Biochemist: The target is rubrerythrin from Oscillospiraceae, possibly a single domain of it: MSINVTYPADYPAVEVCGPNPSLARLLNNDLSAAKSEMTAIHQYTYQAWRLEKDYPEISKTLSEIAMVEMRHFHRLGQLISLLGGTPKFFSYQRGITLPWNGKMVDYTADIHKLLKIDIAAEEAAYITYTRQSQCVKDAKVAANLARIAQDEKLHKAVLNKFLQDLSS

The starting minibinder is: KSFDEKFGGFSKEALKELLEWLLDGVDDFSVVNLDKYPPDTKAIFEFANKALKDGTFKRPTNEELEEKLKKLQ

Computed backbone of the complex, before any changes:
């Protein structure tokens, strides 16, 4: 039976309530900061390659999660554009722009360590998206962030199940 | 002024919320619906936003922010 890595509800329409460059910058950090959708896509893809031989079910699941993160990435880019931003692969930290780069990825290949790292990352993503969805002023952006958060909660649960099964 | 000197008069709950938003990389608190928060948290956000705008706030590194948040847990 295949593992479901997408929460079973539709995504809201890709809409915003109006232009907001400051909100576009916040979402650009969700897109491509060190802790971001871009990092998750690349980290899970790398891990799937490293695990293919010895842990093929986990490898396949990580590839499928990476594809869900690519849907989030695409959606965030569209929202940033509608808010009046230009979704470049940068983050906005301390008044400067920082390019995304491959050093932001965790390259740990030990199965127990990488699962713990990914579970913590999914939990942090869930908390971040949930807080943003509850507290940003734009209700259409908020609805999109809330829906994305549901996928992250599911990803954490799936990865935690794998970690528990390895310990049995 | 240091982070602790600027923000030491605010409650732990207000500080926790500030740190979480700063870790998200917020640079303009006008994106946050302040009416979702109690008055002391609203006050720290207004104070922080003013400090970011007038350049009197040296934003800590994300590592420093994470350490401060952990201490509040």
């Amino acid at each position: 039976m295949s593992i479901n890595v997408t929460y079973p509800a539709d995504y809201p329409a890709v809409e915003v309530c109006g232009p907001n460059p400051s909100l576009a910058r916040l979402l650009n950090n969700d897109l491509s900061a060190a802790k971001s959708e871009m990092t998750a896509i690349h980290q899970y893809t790398y891990q799937a390659w490293r695990l293919e031989k010895d842990y093929p079910e986990i490898s396949k699941t990580l590839s499928e999660i990476a594809m869900v993160e690519m849907r989030h990435f695409h959606r965030l880019g569209q929202l940033i554009s509608l808010l009046g931003g230009t979704p470049k692969f940068f983050s906005y930290q301390r008044g400067i722009t920082l390019p995304w780069n491959g050093k932001m990825v965790d390259y740990t290949a030990d199965i127990h360590k990488l699962l713990k790292i990914d579970i913590a990352a999914e939990e942090a993503a869930y908390i971040t998206y949930t807080r943003q969805s509850q507290c940003v002023k734009d209700a259409k952006v908020a609805a999109n962030l809330a829906r994305i958060a549901q996928d992250e909660k599911l990803h954490k649960a799936v990865l935690n199940k794998f970690l528990q099964d390895l310990s049995s | 002024k240091s982070f602790d000197e600027k923000f030491g008069g605010f409650s732990k709950e207000a500080l926790k919320e500030l740190l979480e938003w700063l870790l998200d990389g917020v640079d303009d608190f006008s994106v946050v619906n302040l009416d979702k928060y109690p008055p002391d948290t609203k006050a720290i956000f207004e104070f922080a936003n003013k400090a970011l705008k007038d350049g009197t706030f040296k934003r800590p590194t994300n590592e420093e922010l994470e350490e401060k948040l952990k201490k509040l847990q």

Structural biologist: Structures and binding changes alike are computed, reflecting how a prediction model rates each variant's interface, and none is measured.

Biochemist: The binder's helical Asp24 forms a salt bridge with target Arg131 and hydrogen bonds with target Gln132 and Asn29. How does p.Asp24Met look for binding?

Structural biologist: Promising: predicted binding improves, making this the incumbent. Met24 keeps the backbone bond to Asn29 and packs against target Thr128, Arg131 and Gln132, while binder Glu17 gains a salt bridge with Arg131. A flexible, nonpolar chain probably suits the hydrocarbon portions of these polar residues.

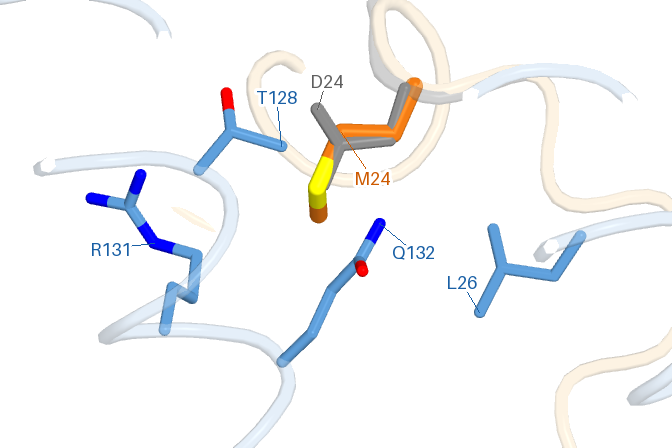
Close-up of p.Asp24Met with target Leu26, Thr128, Arg131 and Gln132, showing the old side chain in gray, the new in orange and target residues in blue. These views use one predicted model apiece and draw its polar contacts as dashes; only those that persist from model to model count as bonds in the text.

Biochemist: In the binder's loops, Val31 touches target Ser22 and Leu23 and pairs backbones with Lys137, while Arg59 rests against target Gln93 and Arg94. Is p.Val31Ile/p.Arg59Gln expected to increase affinity?

Structural biologist: Yes, an increase is expected, and both replacements join the incumbent. Ile31 additionally reaches target Leu26. Gln59 hydrogen-bonds to target Arg94, as now do binder Leu22, Pro60 and Asn62. Fuller hydrophobic packing or relief of repulsion between arginines could be responsible; this candidate cannot separate them.

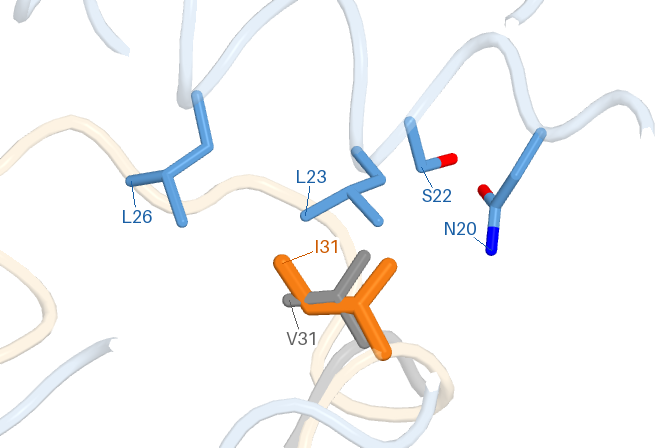
Close-up of p.Val31Ile with target Asn20, Ser22, Leu23 and Leu26.

Biochemist: Binder loop residue Asn33 pairs backbones with target Cys135 and touches target Lys137. How would you characterise the impact of p.Asn33Lys on the bound state?

Structural biologist: The modelled bound state is essentially unaltered, so the incumbent stays. Lysine adds packing on target Cys135 and Val136 without evident gain. The backbone bond survives, and may matter more than the side chain.

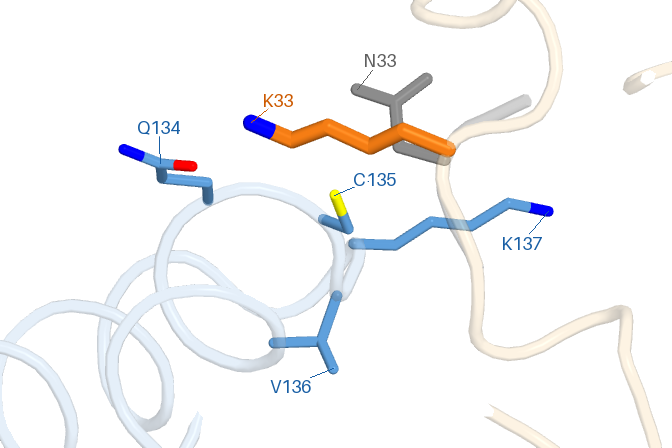
Close-up of p.Asn33Lys with target Gln134, Cys135, Val136 and Lys137.

Biochemist: The binder's helical Glu20 packs and forms a salt bridge with target Arg131, and its loop residue Tyr37 lies on target Cys135. How does p.Glu20Asp/p.Tyr37Val look?

Structural biologist: Poor; predicted binding deteriorates, and neither is kept. Asp20 retains the bridge without the packing, Val37 only grazes Cys135, and binder Glu66 loses its bridge to target Lys35. Either shorter side chain may lack the necessary reach.

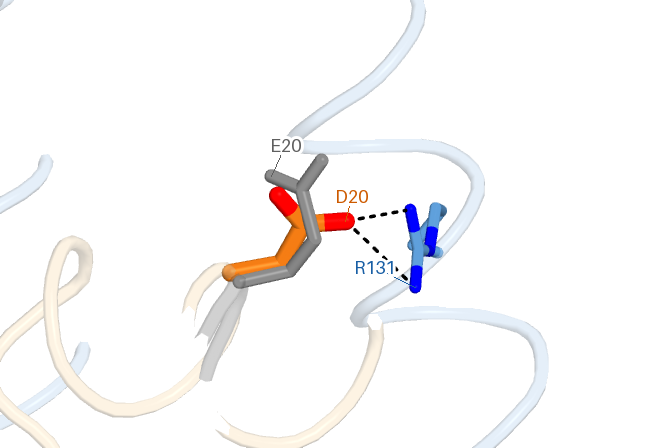
Close-up of p.Glu20Asp with target Arg131.

Biochemist: Binder Met24 covers target Thr128, Arg131 and Gln132, and binder Ile31 covers target Ser22, Leu23 and Leu26. Is p.Met24Leu/p.Ile31Trp expected to raise affinity?

Structural biologist: No; a large decrease is expected, and the incumbent stands. Leu24 holds only its backbone bond to target Asn29, while Trp31 extends onto target Cys135 and Val136. Contacts elsewhere rearrange, so the bulky ring may shift the binder, though leucine's lost packing could equally be responsible.

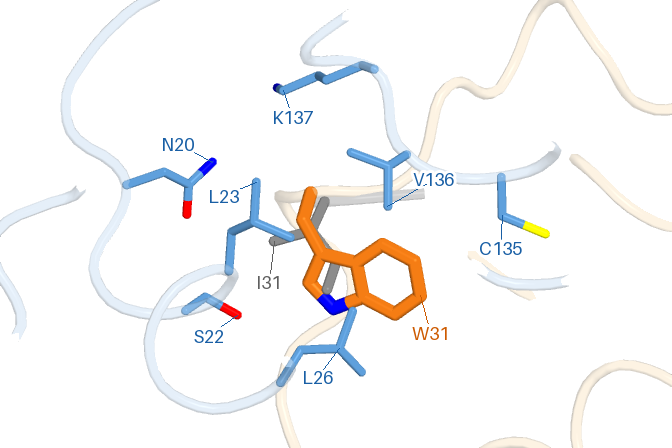
Close-up of p.Ile31Trp with target Asn20, Ser22, Leu23, Leu26, Cys135, Val136 and Lys137.

Biochemist: Asp27, in a binder loop, forms a salt bridge with target Arg25. What does p.Asp27Leu do to the bound state?

Structural biologist: It is destabilised in the model, so Asp27 stays. Leucine settles against target Arg94 instead, and the backbone bonds from binder Leu22 and Pro60 to that arginine disappear. Nonpolar contact here seems a poor substitute for the charge pair.

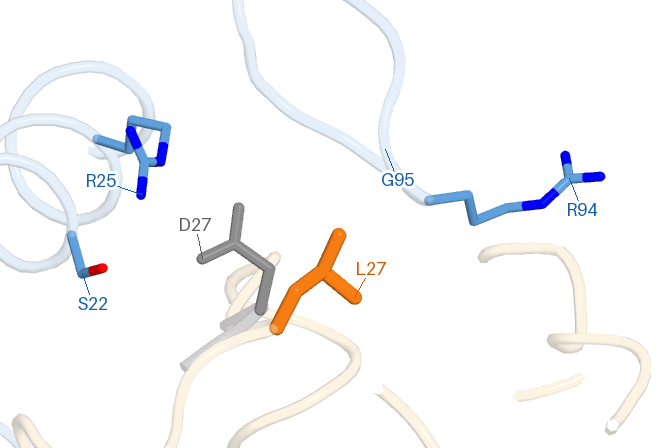
Close-up of p.Asp27Leu with target Ser22, Arg25, Arg94 and Gly95.

Biochemist: Binder Gln59 both packs against and hydrogen-bonds to target Arg94. How does p.Gln59Tyr look for binding?

Structural biologist: Unremarkable, with predicted binding about unchanged; Gln59 remains. Tyrosine still packs on Arg94, but the hydrogen bonds to it from binder positions 22, 59, 60 and 62 all go. That network may contribute little, or the ring may compensate.

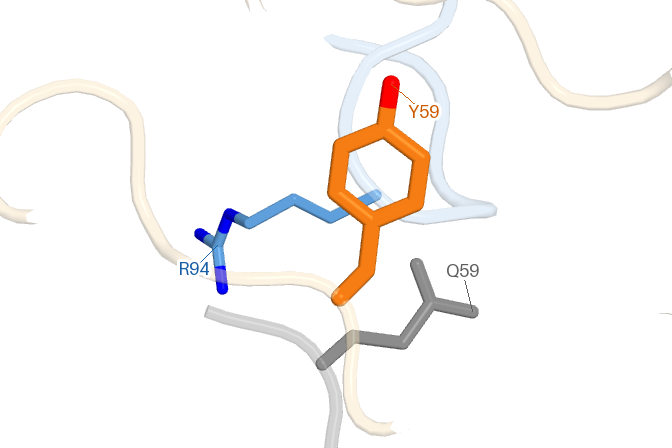
Close-up of p.Gln59Tyr with target Arg94.

Biochemist: Binder Ile31 sits against target Ser22, Leu23 and Leu26, and binder Tyr37 against target Cys135. Should p.Ile31Val/p.Tyr37Lys increase affinity?

Structural biologist: No; a steep decrease is expected, and both are dropped. The model cannot place this candidate reliably, so its contacts are unknown. Valine was accommodated in the starting design, which casts suspicion on Lys37 or the combination without settling it.

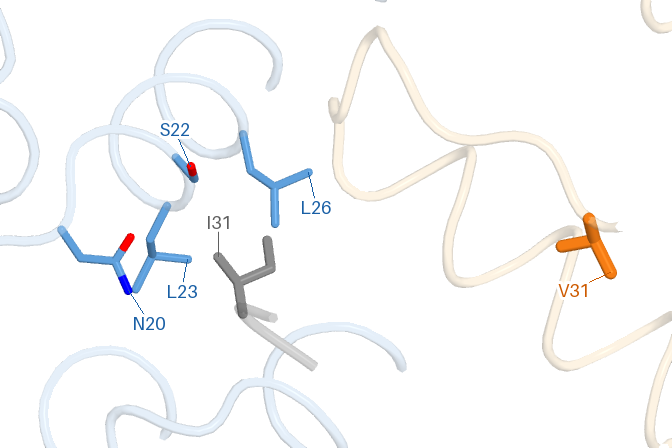
Close-up of p.Ile31Val, laid onto the incumbent's pose, with target Asn20, Ser22, Leu23 and Leu26.

Biochemist: How would you characterise p.Tyr37Arg alone, replacing the binder ring that lies on target Cys135?

Structural biologist: The predicted bound state is destabilised, so Tyr37 is retained. Arginine gives up that packing and brings positive charge near target Arg131, which also loses its packing with binder Glu20. Repulsion may contribute, but lost ring contact would also fit the valine and lysine candidates.

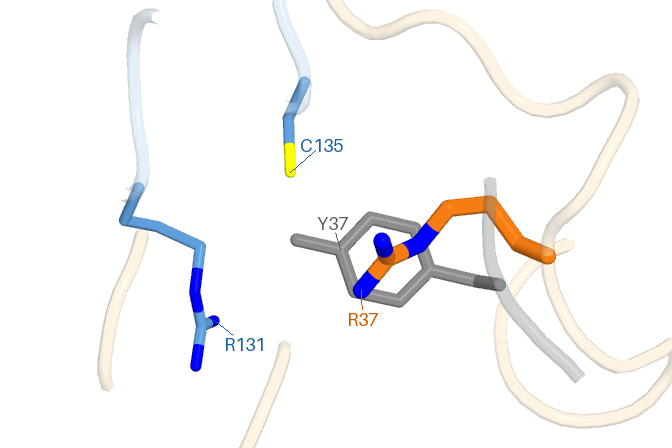
Close-up of p.Tyr37Arg with target Arg131 and Cys135.

Biochemist: How does p.Met24Phe look, where the binder's methionine meets target Thr128, Arg131 and Gln132 and its backbone bonds to Asn29?

Structural biologist: Unfavourable; computed binding weakens, and Met24 stays. Phenylalanine touches the same residues, so its own contacts don't explain the decline. Binder Trp21 does lose its packing on Arg131, suggesting that a rigid ring crowds its neighbour where methionine can bend.

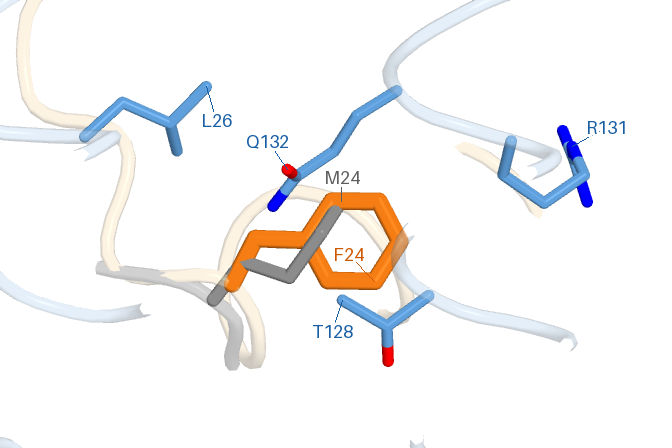
Close-up of p.Met24Phe with target Leu26, Thr128, Arg131 and Gln132.

Biochemist: Leu65, in the binder's fourth helix, just brushes target Arg94. Is p.Leu65Ala expected to increase affinity?

Structural biologist: No; no real change is expected, and the incumbent holds. Alanine has no persistent target contact. Binder Leu22, Pro60 and Asn62 again lose their hydrogen bonds to Arg94, further suggesting that these are dispensable.

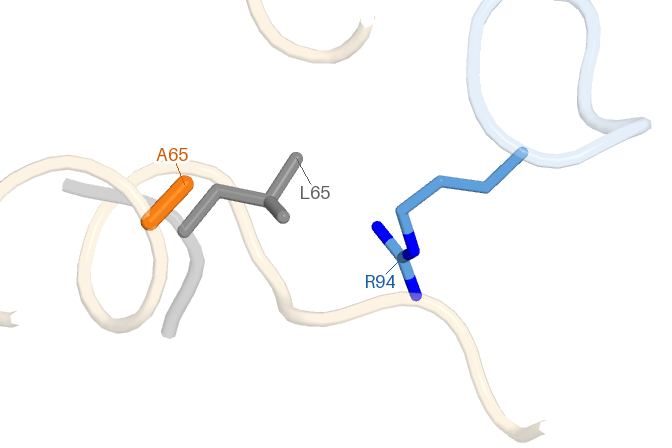
Close-up of p.Leu65Ala with target Arg94.

Biochemist: Binder loop residue Val32 skims target Cys135 and Lys137, while binder Gln59 hydrogen-bonds to target Arg94. How does p.Val32Leu/p.Gln59Glu affect the bound state?

Structural biologist: It is predicted to be destabilised, so neither is carried forward. Yet Leu32 packs on Cys135, and Glu59 makes a salt bridge with Arg94. These attractive-looking contacts don't account for the outcome, and neither replacement can be singled out.

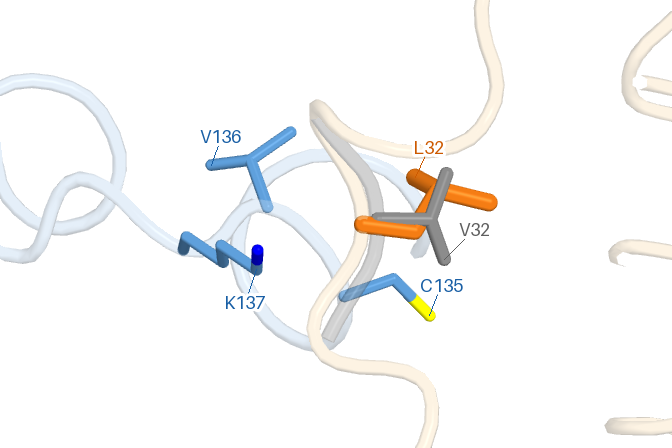
Close-up of p.Val32Leu with target Cys135, Val136 and Lys137.

Biochemist: The binder's helical Trp21 spans target Arg131, Gln132 and Cys135, and binder Asn33 meets the Cys135 backbone and Lys137. How does p.Trp21Tyr/p.Asn33Arg look?

Structural biologist: Poor; modelled binding declines, leaving the incumbent in place. Tyr21 misses Gln132, and binder Met24 loses target Asn29 and Thr128. Arg33 makes the same contacts as the tolerated lysine, so I suspect the smaller ring, although it is not isolated here.

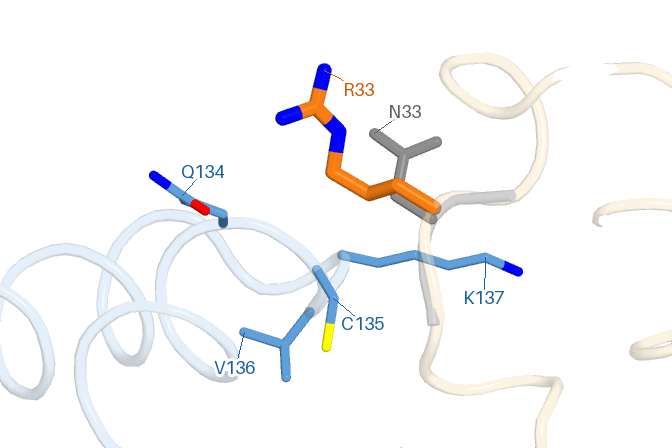
Close-up of p.Asn33Arg with target Gln134, Cys135, Val136 and Lys137.

Biochemist: Binder Glu20 pairs with target Arg131, and binder Ile31 packs on target Ser22, Leu23 and Leu26. Is p.Glu20Arg/p.Ile31Glu expected to strengthen binding?

Structural biologist: No; a large decrease is expected, and both are discarded. Arg20 puts like charges together where a salt bridge was. Glu31 leaves both leucines and hydrogen-bonds to target Asn20. Either the repulsion or the lost hydrophobic contact could be costly.

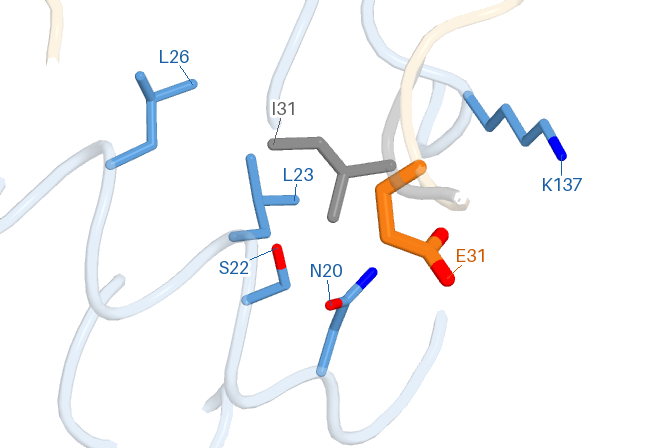
Close-up of p.Ile31Glu with target Asn20, Ser22, Leu23, Leu26 and Lys137.

Biochemist: Gly25, in a binder loop, lightly contacts target Asn29, Tyr92, Gln93 and Arg94. How would you characterise the impact of p.Gly25Gln?

Structural biologist: The bound state is strongly destabilised in the prediction, so glycine stays. No trustworthy arrangement emerges to inspect. There may be no room for a side chain, or the loop may need backbone angles that glycine adopts most easily.

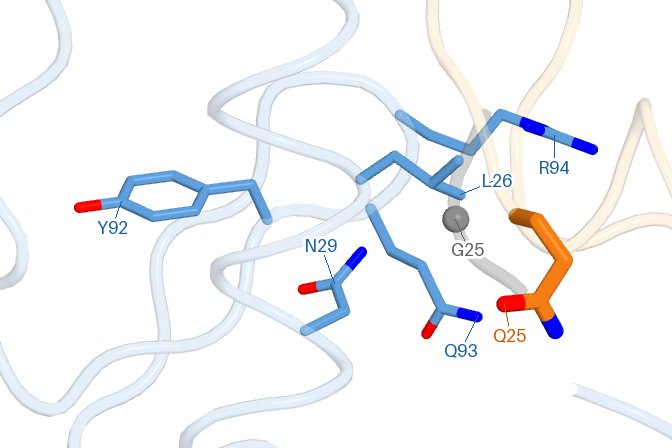
Close-up of p.Gly25Gln with target Leu26, Asn29, Tyr92, Gln93 and Arg94.

Biochemist: Which design comes out best overall?

Structural biologist: The one carrying p.Asp24Met/p.Val31Ile/p.Arg59Gln, predicted to bind far better than the start, with a confidently modelled interface: KSFDEKFGGFSKEALKELLEWLLMGVDDFSIVNLDKYPPDTKAIFEFANKALKDGTFKQPTNEELEEKLKKLQ

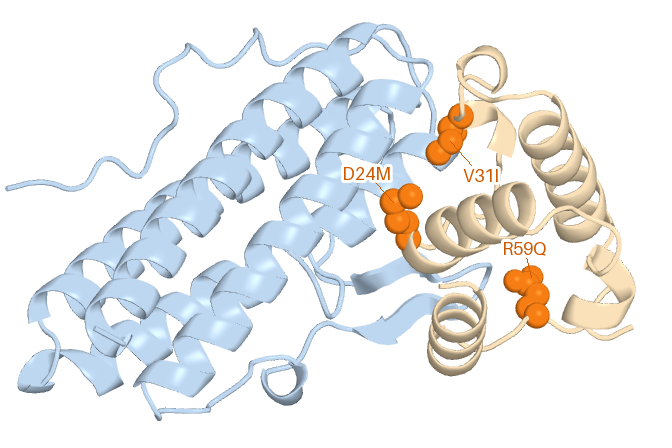
The whole final complex, with the target pale blue, the binder pale orange and side chains that differ from the start as orange spheres.

Biochemist: What does this target want from a binder?

Structural biologist: Around target Thr128, Arg131, Gln132 and Cys135, the predictions favour flexible, nonpolar methionine at binder position 24 and an aromatic ring at 37. They also favour glycine at 25 and an acid at 27, facing target Arg25. Paired replacements suggest, less firmly, glutamate at 20 for Arg131, tryptophan at 21, and a medium-sized hydrophobic residue such as isoleucine at 31 for target Leu23 and Leu26.

The binder loop from 30 to 33 holds target Cys135 and Lys137 through backbone bonds. Positions 33, 59 and 65 each tolerate a different side chain, and the hydrogen bonds to target Arg94 appear optional. The predictions argue against positive charge near Arg131, phenylalanine at 24, glutamine at 25 and, more tentatively, bulk or charge at 31.